The site on this target, an MBL fold metallo-hydrolase from the Terrabacteria group, presents a mixed chemical problem. A β-strand offers backbone groups that need hydrogen-bond partners, the nonpolar side chains around it need cover, and the loops at the rim carry arginines and glutamates that need water or an opposite charge. The binder is a 70-residue minibinder. Every structure and binding outcome here is a prediction from modelled complexes, and none is measured.

Target sequence: MALGPFQANCYIVACPETGKALVIDPGAEAHRIIDLIRREGLKVEAIVNTHGHVDHVGADAALREATGAPVLVHEEDAGMLKSPLVSLSALLPGAGGAARVTPDRELADGDRLKAGTLEFVVRHTPGHSRGSVCLLLDREPEAPSLCFSGDTLFAGSVGRTDLPGGDWDTLEKSIREVIYALPDRTVILPGHGPRTTVSREKKTNAFVRG

Starting binder: SIMRVFYSPDGPEYDAEYDEEEDLYRLESEDGEVLYLTKEELKKFAVLVIEINDDGDYEKYYFAPESEEE

Predicted complex (target, then binder):
């Protein structure tokens, strides 16, 4: 079954040694995500939203119920989860919309999240939305770090800024000051499209270069 | 779903298959380079990322630390 028409990438990031994991941006098809978690023998420690747009949060409620894991989002986007009035359901009778979820905890810049031996740092990267964050897994020097960039930075592109809470100058600043400040070989795992690296985007991104 | 191993962002991505007889993962890049990885190395030193995408398919990636032998 294909996911919804605006499907974001959902990531399950796990410590293989302990089986503990985060679920990042479960946008739809909760039963598929739940079945996969069970098949892989994973214990979900948290459900983390990089931002509050409906295509990243649609399965939050179902996953929380199935796993018992808390739902986390930045305080500036928490209202989107509580009140999906900005979703497509407000525009069309009977159109689908995200289930209402009260976040269990609100994230802030510099917060830390754990999954087994893995420790992630939350960075506030507003511009696509007011409460957009990236999750950073620092692995230098032994390995390239990972950055789950949500909809802030994509391979060859950037997040749109024309929706409520978006701002181009804010987005550009977040990319330059947070993401492009990471080590050059950091792997970017975006909310849409294929993975990329900090160095590739600094050199070749059509919208923001380093 | 295919299991893939990724050592370096600028290097090759390896398709991994478990060899039951040798108790090893055999990693092959699209360039034909072949490497071997034990279960313990994969489990102890890697980060598992599962990406779920448009078709409802998923891909497993193990982001392993770089080799010190090279």
């Amino acid at each position: 079954m294909a996911l919804g028409p605006f499907q974001a990438n959902c990531y399950i990031v796990a410590c293989p040694e302990t089986g503990k994991a985060l679920v990042i941006d479960p946008g739809a098809e909760a039963h598929r995500i739940i079945d996969l978690i069970r098949r892989e023998g994973l214990k979900v420690e948290a459900i983390v939203n990089t931002h509050g747009h409906v295509d990243h949060v649609g399965a939050d409620a179902a996953l929380r119920e199935a796993t018992g894991a808390p739902v986390l989002v930045h305080e500036e986007d928490a209202g989107m989860l509580k009140s999906p009035l900005v979703s497509l359901s407000a525009l069309l009778p009977g159109a689908g919309g995200a289930a209402r979820v009260t976040p269990d905890r609100e994230l802030a810049d510099g917060d830390r999240l754990k999954a087994g031996t893995l420790e992630f740092v939350v960075r506030h990267t507003p511009g696509h939305s007011r409460g957009s964050v990236c999750l950073l897994l620092d692995r230098e020097p032994e390995a390239p770090s990972l950055c789950f960039s949500g909809d802030t930075l994509f391979a060859g592109s950037v997040g749109r800024t024309d929706l409520p809470g978006g701002d181009w100058d804010t987005l550009e600043k977040s990319i330059r000051e947070v993401i492009y400040a990471l080590p050059d070989r950091t792997v970017i795992l975006p909310g849409h499209g294929p993975r990329t690296t900090v160095s590739r985007e600094k050199k070749t991104n059509a919208f923001v270069r380093g | 779903s295919i299991m893939r191993v990724f050592y370096s962002p600028d290097g090759p991505e390896y398709d991994a298959e478990y060899d039951e007889e040798e108790d090893l993962y055999r990693l092959e890049s699209e360039d034909g380079e072949v490497l071997y990885l034990t279960k313990e190395e994969l489990k102890k030193f890697a980060v598992l990322v599962i990406e779920i995408n448009d078709d409802g398919d998923y891909e497993k990636y193990y982001f392993a630390p770089e080799s010190e032998e090279e």

In the starting design, the binder's L48, I50 and I52 pair backbone to backbone with the target's A14, I12 and C10. The binder chain then turns back as a hairpin, whose second strand passes the target's L36, E40 and R139. Each trial mutates the running best and is compared with it.

Trial 1 makes F63Y/S67K. The binder's F63 packs on the target's L146 and V187 and hydrogen-bonds through its backbone to the target's R139, while S67 has no steady contact. Predicted binding is improved, and both mutations are carried forward. Y63 keeps the same partners, and K67 remains free of the target. A hydroxyl may suit a ring at the edge of a nonpolar patch, but the contacts do not explain the gain or assign it to either mutation.

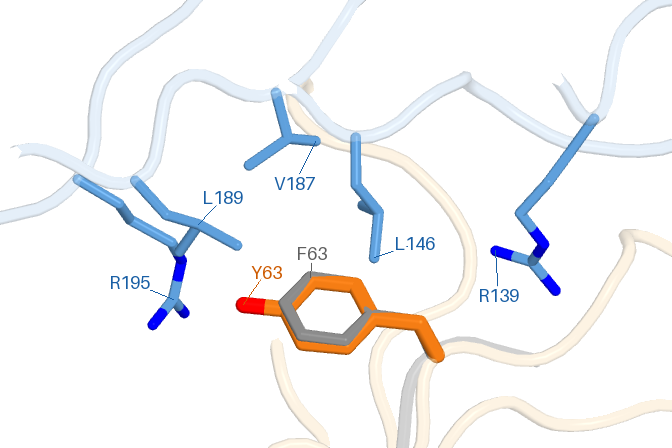
Close-up of F63Y near the target's R139, L146 and V187, with the old side chain gray, the new one orange and target residues blue. These views use one predicted model apiece and draw its polar contacts as dashes; some don't hold up in repeat predictions, and the text doesn't count them.

Trial 2 tests Y58F. The binder's Y58 rests on the target's L36 and forms a hydrogen bond with its R39. Predicted binding is essentially unchanged, so the tyrosine stays. F58 gives up the hydrogen bond, keeps L36 and adds packing on the target's R32; elsewhere, the binder's Y63 loses the target's V187. The ring probably matters more than the hydroxyl, since an exposed hydrogen bond must compete with water.

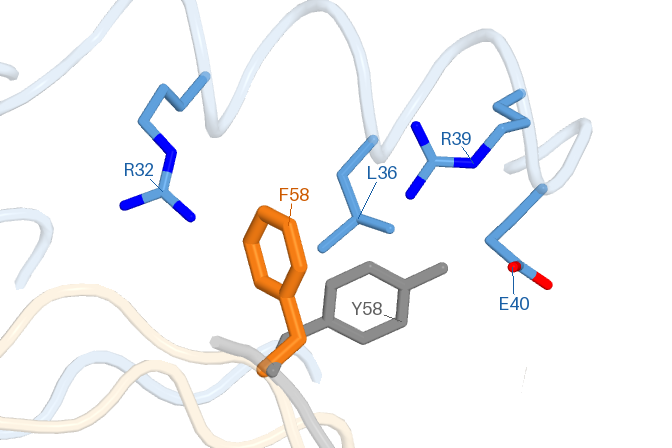
Close-up of Y58F with the target's R32, L36, R39 and E40.

Trial 3 introduces A46I in the loop just before the pairing strand, where the binder's alanine only grazes the target's P16 and R139. The variant comes out behind in the prediction and is dropped. I46 also brushes the target's A14, C15 and L118, but packs firmly on nothing. The branched side chain may crowd the entry to the strand without gaining useful burial.

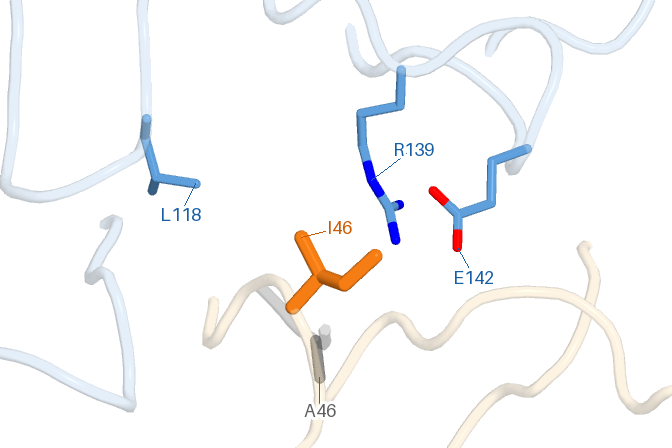
Close-up of A46I with the target's L118, R139 and E142.

Trial 4 combines P9M/K60E. The binder's P9 nestles against the target's P144, R185, V187 and T197, and K60 forms a salt bridge with the target's E40. Predicted affinity falls sharply, and the pair is discarded. The model cannot place this variant reliably, so its contacts are unknown. Either mutation could be responsible: glutamate would face a like charge, and methionine removes the ring that constrains the loop.

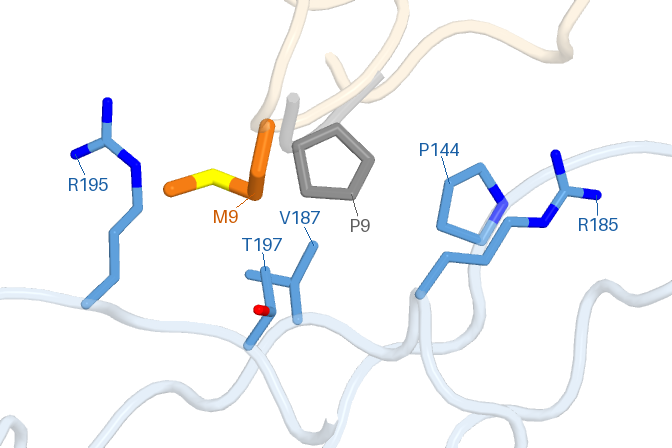
Close-up of P9M with the target's P144, R185, V187 and T197.

Trial 5 makes V47A, shortening a binder side chain that lies against the target's L118, L137 and R139. Predicted binding holds about level, and valine is retained. A47 still reaches L118 and R139 but loses L137. Along the strand, the binder's L48, V49 and I50 gain packing on the target's P16, V13 and L36, respectively, so a small resettling may offset the lost methyl groups.

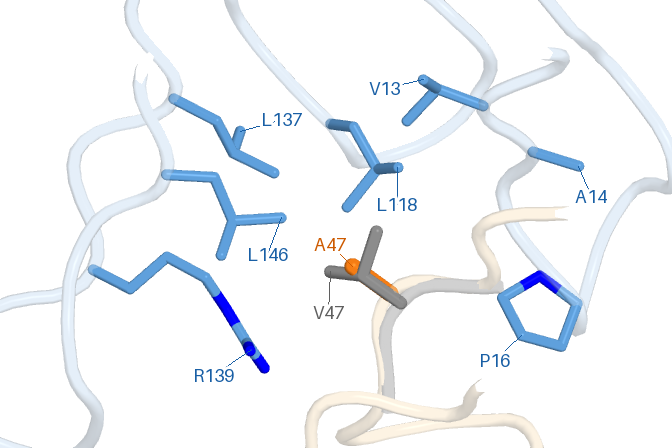
Close-up of V47A with the target's L118, L137 and R139.

Trial 6 pairs S8Y/Y63F. The binder's S8 has no lasting contact, and Y63 sits on the target's L146 and V187 with a backbone bond to its R139. The pair is predicted to impair binding and is not kept. Y8 only skims the target's P144, F63 retains L146 and R139 but not V187, and the binder's F6 comes off the target's R195. The result fits a preference for tyrosine at 63, but a bulky residue beside the binder's P9 could equally be disturbing that loop.

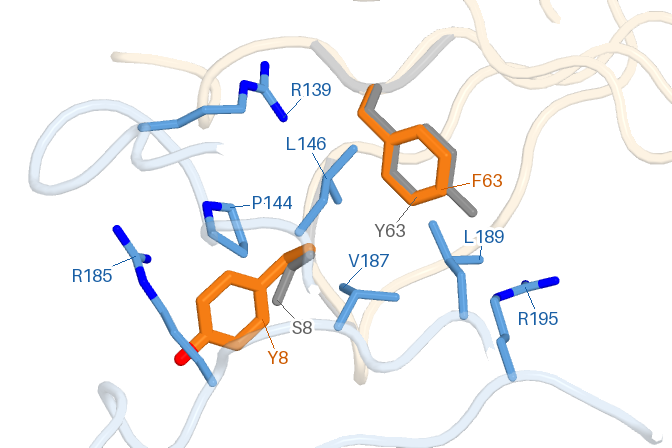
Close-up of S8Y/Y63F with the target's R139, P144, L146, V187 and R195.

Trial 7 makes Y7F/D10E in the same binder loop. Y7 has only a glancing contact with the target's P144, and D10 has no steady partner. Predicted affinity rises, and this variant becomes the running best. F7 still grazes P144, E10 remains unengaged, and the binder's Y63 loses its packing on the target's V187. No new contact accounts for the gain, which may come from how either mutation shapes the loop around the binder's P9.

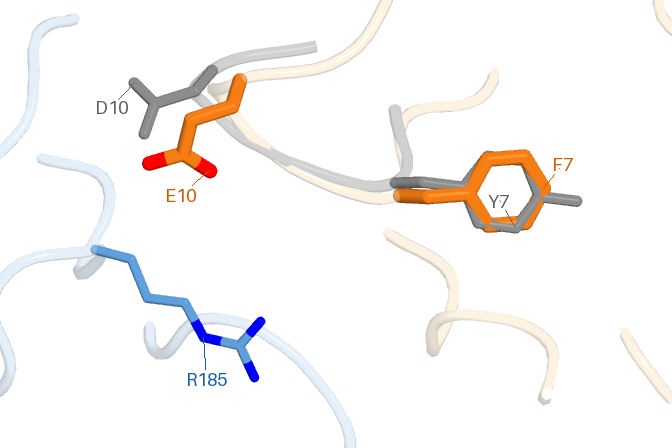
Close-up of Y7F/D10E with the target's R185.

Trial 8 tests K44Y/L48V. The binder's K44, in its helix, lies against the target's E17, while L48 both packs on the target's A14 and pairs with its backbone. The variant comes out far behind in the prediction and is set aside. No dependable pose emerges. Removing a positive charge beside a glutamate and shortening a side chain on the pairing strand are both plausible costs, and this trial cannot separate them.

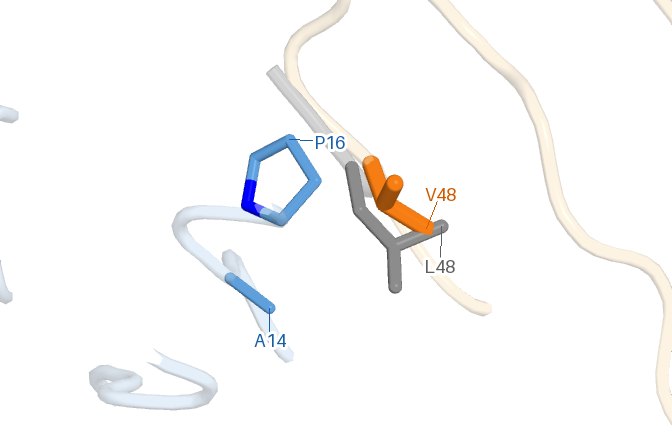
Close-up of L48V with the target's A14 and P16.

Trial 9 makes V47I/I50A, both on the pairing strand. The binder's V47 contacts the target's L118, L137 and R139, and I50 pairs with the target's I12 while packing on its L36. Predicted binding is greatly reduced, so neither mutation is kept. The complex has no well-defined arrangement. Alanine would cover less of the target's helix and favors a strand less than isoleucine does, although crowding by I47 could also contribute.

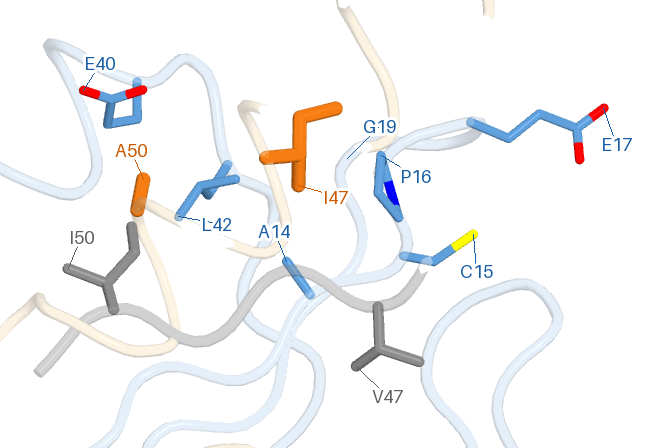
Close-up of V47I/I50A, with the variant laid onto the earlier design's pose near the target's A14, P16, E40 and L42.

Trial 10 combines S1N/L48V. The binder's S1 lightly touches the target's E40, and L48 again starts out packed on and paired with the target's A14. Predicted affinity drops steeply, and the running best stands. N1 grazes the target's R39, while V48 keeps the backbone pairing but shifts its packing to the target's P16. The binder's Y62 loses P16, and its K43 loses a backbone bond to the target's E17; new packing by V49 on the target's Y11 and by Y63 on its V187 evidently does not compensate. Because trial 8 shares L48V, that mutation is the likelier cause, though it is not tested alone. Valine suits strands well, so the trouble is probably its shape in this spot.

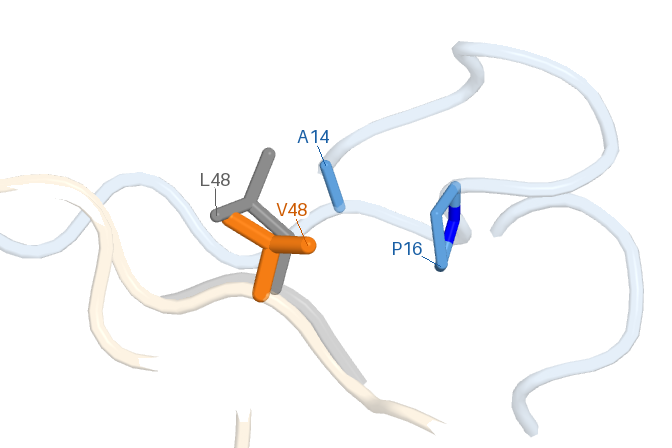
Close-up of L48V with the target's A14 and P16.

Trial 11 introduces N53L at the end of the pairing strand, where the binder's asparagine makes no steady contact with the target. The mutation is predicted to impair binding severely and is rejected. The model finds no convincing placement for the binder. A small polar side chain often stabilizes a turn by hydrogen-bonding to nearby backbone, which leucine cannot do, so the damage may lie within the binder's own hairpin.

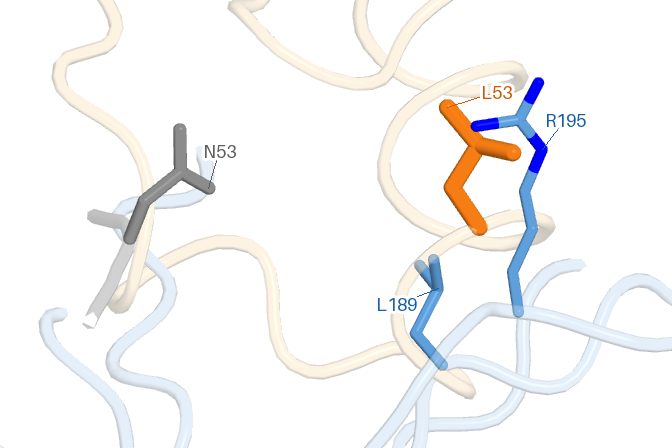
Close-up of N53L, with the variant laid onto the earlier design's pose near the target's L189 and R195.

Trial 12 makes Y61I/Y63L on the hairpin's second strand. The binder's Y61 just reaches the target's R195, and Y63 packs on the target's L146 and bonds through its backbone to R139. Predicted binding is reduced, and both tyrosines stay. I61 and L63 preserve those same contacts, which leaves the loss unexplained. Flat rings may cover this surface, or brace the hairpin, better than aliphatic side chains do.

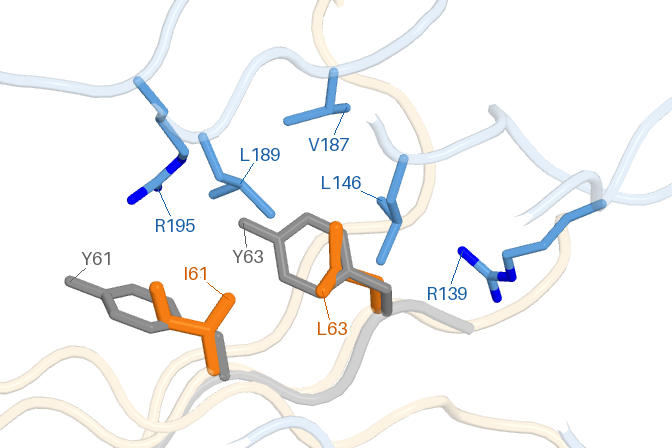
Close-up of Y61I/Y63L with the target's R139, L146, V187 and R195.

Trial 13 tests P9I by itself, replacing the binder proline that sits among the target's P144, R185, V187 and T197. Predicted affinity falls a long way, and proline is retained. I9 keeps V187 and T197 but trades P144 and R185 for the target's R195, and the binder's E13 loses its salt bridge to that arginine. The binder's I52 gains packing on the target's I12, without rescuing the result. Nonpolar character is apparently not enough at position 9, where the compact ring probably fits the surface and fixes the loop's shape.

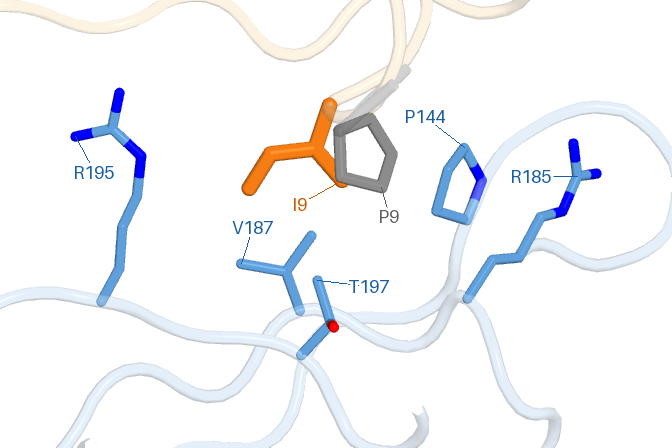
Close-up of P9I with the target's P144, R185, V187, R195 and T197.

Trial 14 makes N53D, changing the binder asparagine that leads into the hairpin turn and has no regular partner on the target. This variant comes out ahead in the prediction and becomes the running best. D53 itself only brushes the target's Q7, but the binder's D54 now packs on Q7, and its I50 and I52 both pack on the target's I12. Aspartate is about the size of asparagine and is a strong hydrogen-bond acceptor, so it may steady the turn and seat the strand more closely. That reading also fits the predicted loss with leucine.

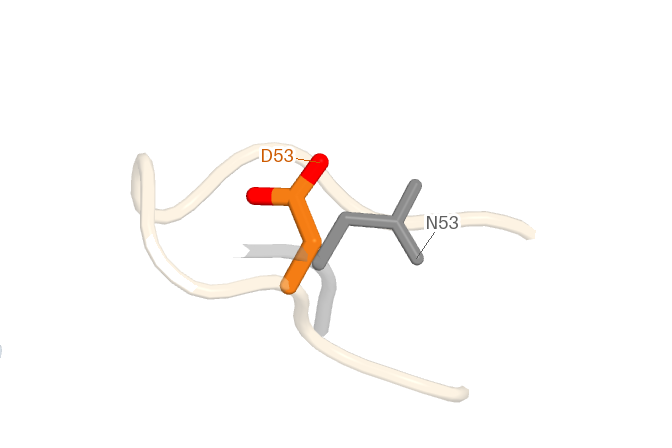
Close-up of N53D, with no target residue near enough to be drawn.

Trial 15 tests the neighboring D54E, where the binder's aspartate lies against the target's Q7. Predicted binding shows no clear change, and aspartate remains. E54 makes the same contact. The charge is conserved, and this loop position seems to have room for an extra methylene.

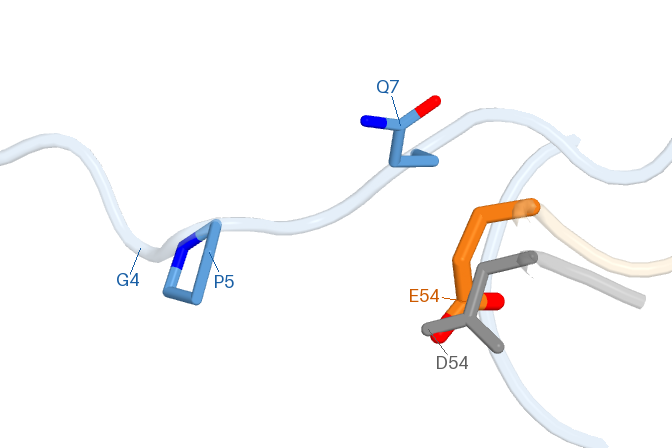
Close-up of D54E with the target's G4, P5 and Q7.

Trial 16 pairs P9Q/V49L. The binder's P9 here contacts the target's P144, R185 and T197, and V49 packs on the target's F148. Predicted binding is much reduced, and the pair is abandoned. L49 extends its reach to the target's Y11 and L189, and the binder's Y61 packs on and hydrogen-bonds to the target's R195. However, Q9 holds only the target's V187 and T197, and the salt bridge from the binder's E13 to R195 disappears. The resemblance to P9I points to the missing proline, although a cost from V49L cannot be excluded.

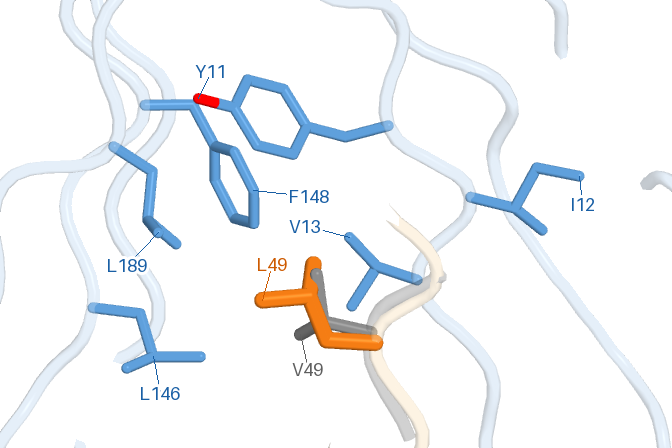
Close-up of V49L with the target's Y11, V13, F148 and L189.

Trial 17 introduces A64I at the end of the hairpin's second strand, where the binder's alanine makes light contact with the target's R139 and A143. Predicted affinity falls markedly, so alanine is kept. I64 finds no stable partner, the binder's Y63 loses its backbone bond to R139, and its V49 comes off the target's F148. The binder's P65 and P9 gain packing on the target's R139 and V187, respectively. The larger side chain probably displaces a stretch of backbone that needs to lie close to the target.

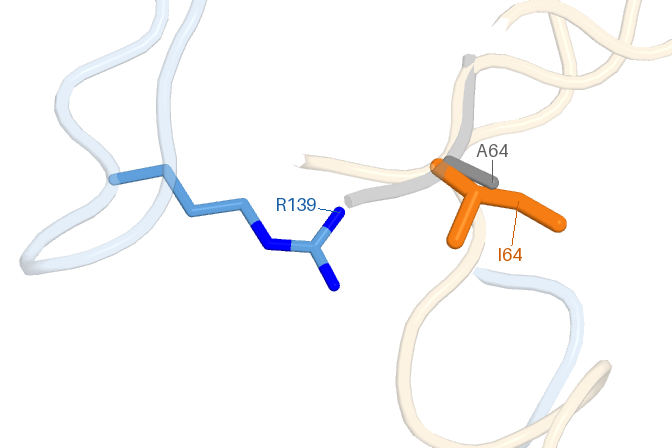
Close-up of A64I with the target's R139.

Trial 18 makes E68F/E69L in the binder's tail, where neither glutamate engages the target consistently. The pair is predicted to improve binding and is carried forward. F68 and L69 make no steady contact either, and the binder's I50 loses its packing on the target's I12. The contacts offer no explanation. Less negative charge near the target's E142 might help, but nothing shows that the new side chains occupy a pocket.

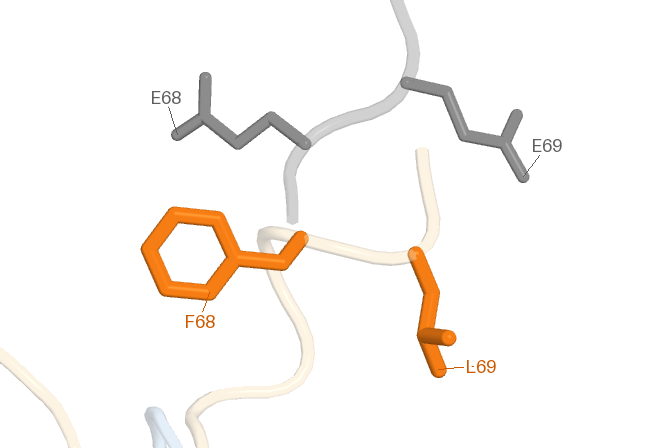
Close-up of E68F/E69L, with the old binder laid onto the new pose and no target residue near enough to be drawn.

The best design overall carries Y7F/D10E/N53D/F63Y/S67K/E68F/E69L. It comes out far ahead of the start in the prediction, and its interface is modelled with confidence.

Final binder: SIMRVFFSPEGPEYDAEYDEEEDLYRLESEDGEVLYLTKEELKKFAVLVIEIDDDGDYEKYYYAPEKFLE

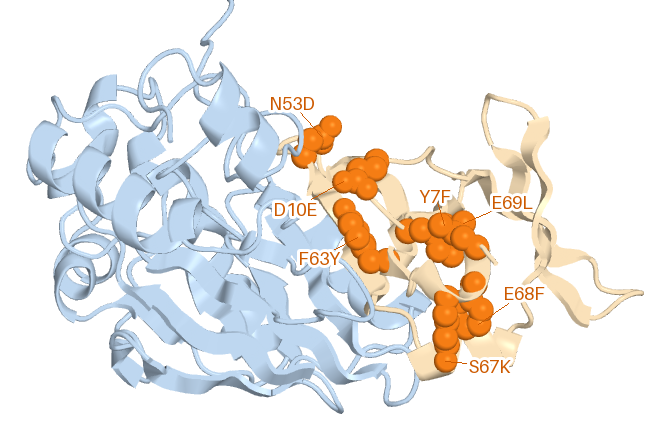
The whole final complex, with the target pale blue, the binder pale orange and the side chains that differ from the start as orange spheres.

The predictions favor a binder that pairs a strand with the target's C10, I12 and A14 and lines it with well-fitted nonpolar side chains. In this scaffold, that means L48 on the target's A14, V49 on its F148, and I50 and I52 covering its L36, with I52 also reaching its I33. Position 47 accepts valine or alanine. The second strand is best served by an aromatic ring at 58, where the hydroxyl is optional, and by tyrosines at 61 and 63, though the evidence for those comes only from paired mutations. At the rim, the favored design keeps salt bridges from the binder's E13, D57, K60 and E66 to the target's R195, R32, E40 and R185, respectively, none of them tested in isolation.

The clearest predicted preferences concern positions that appear to set the binder's shape: proline at 9, aspartate at 53, and alanine at 46 and 64. The predictions argue against large aliphatic replacements at any of these, and more tentatively against shrinking L48 or I50. They also give little reason to add contacts for their own sake, since several variants gain packing and still fall behind, while most of the mutations carried forward hardly touch the target.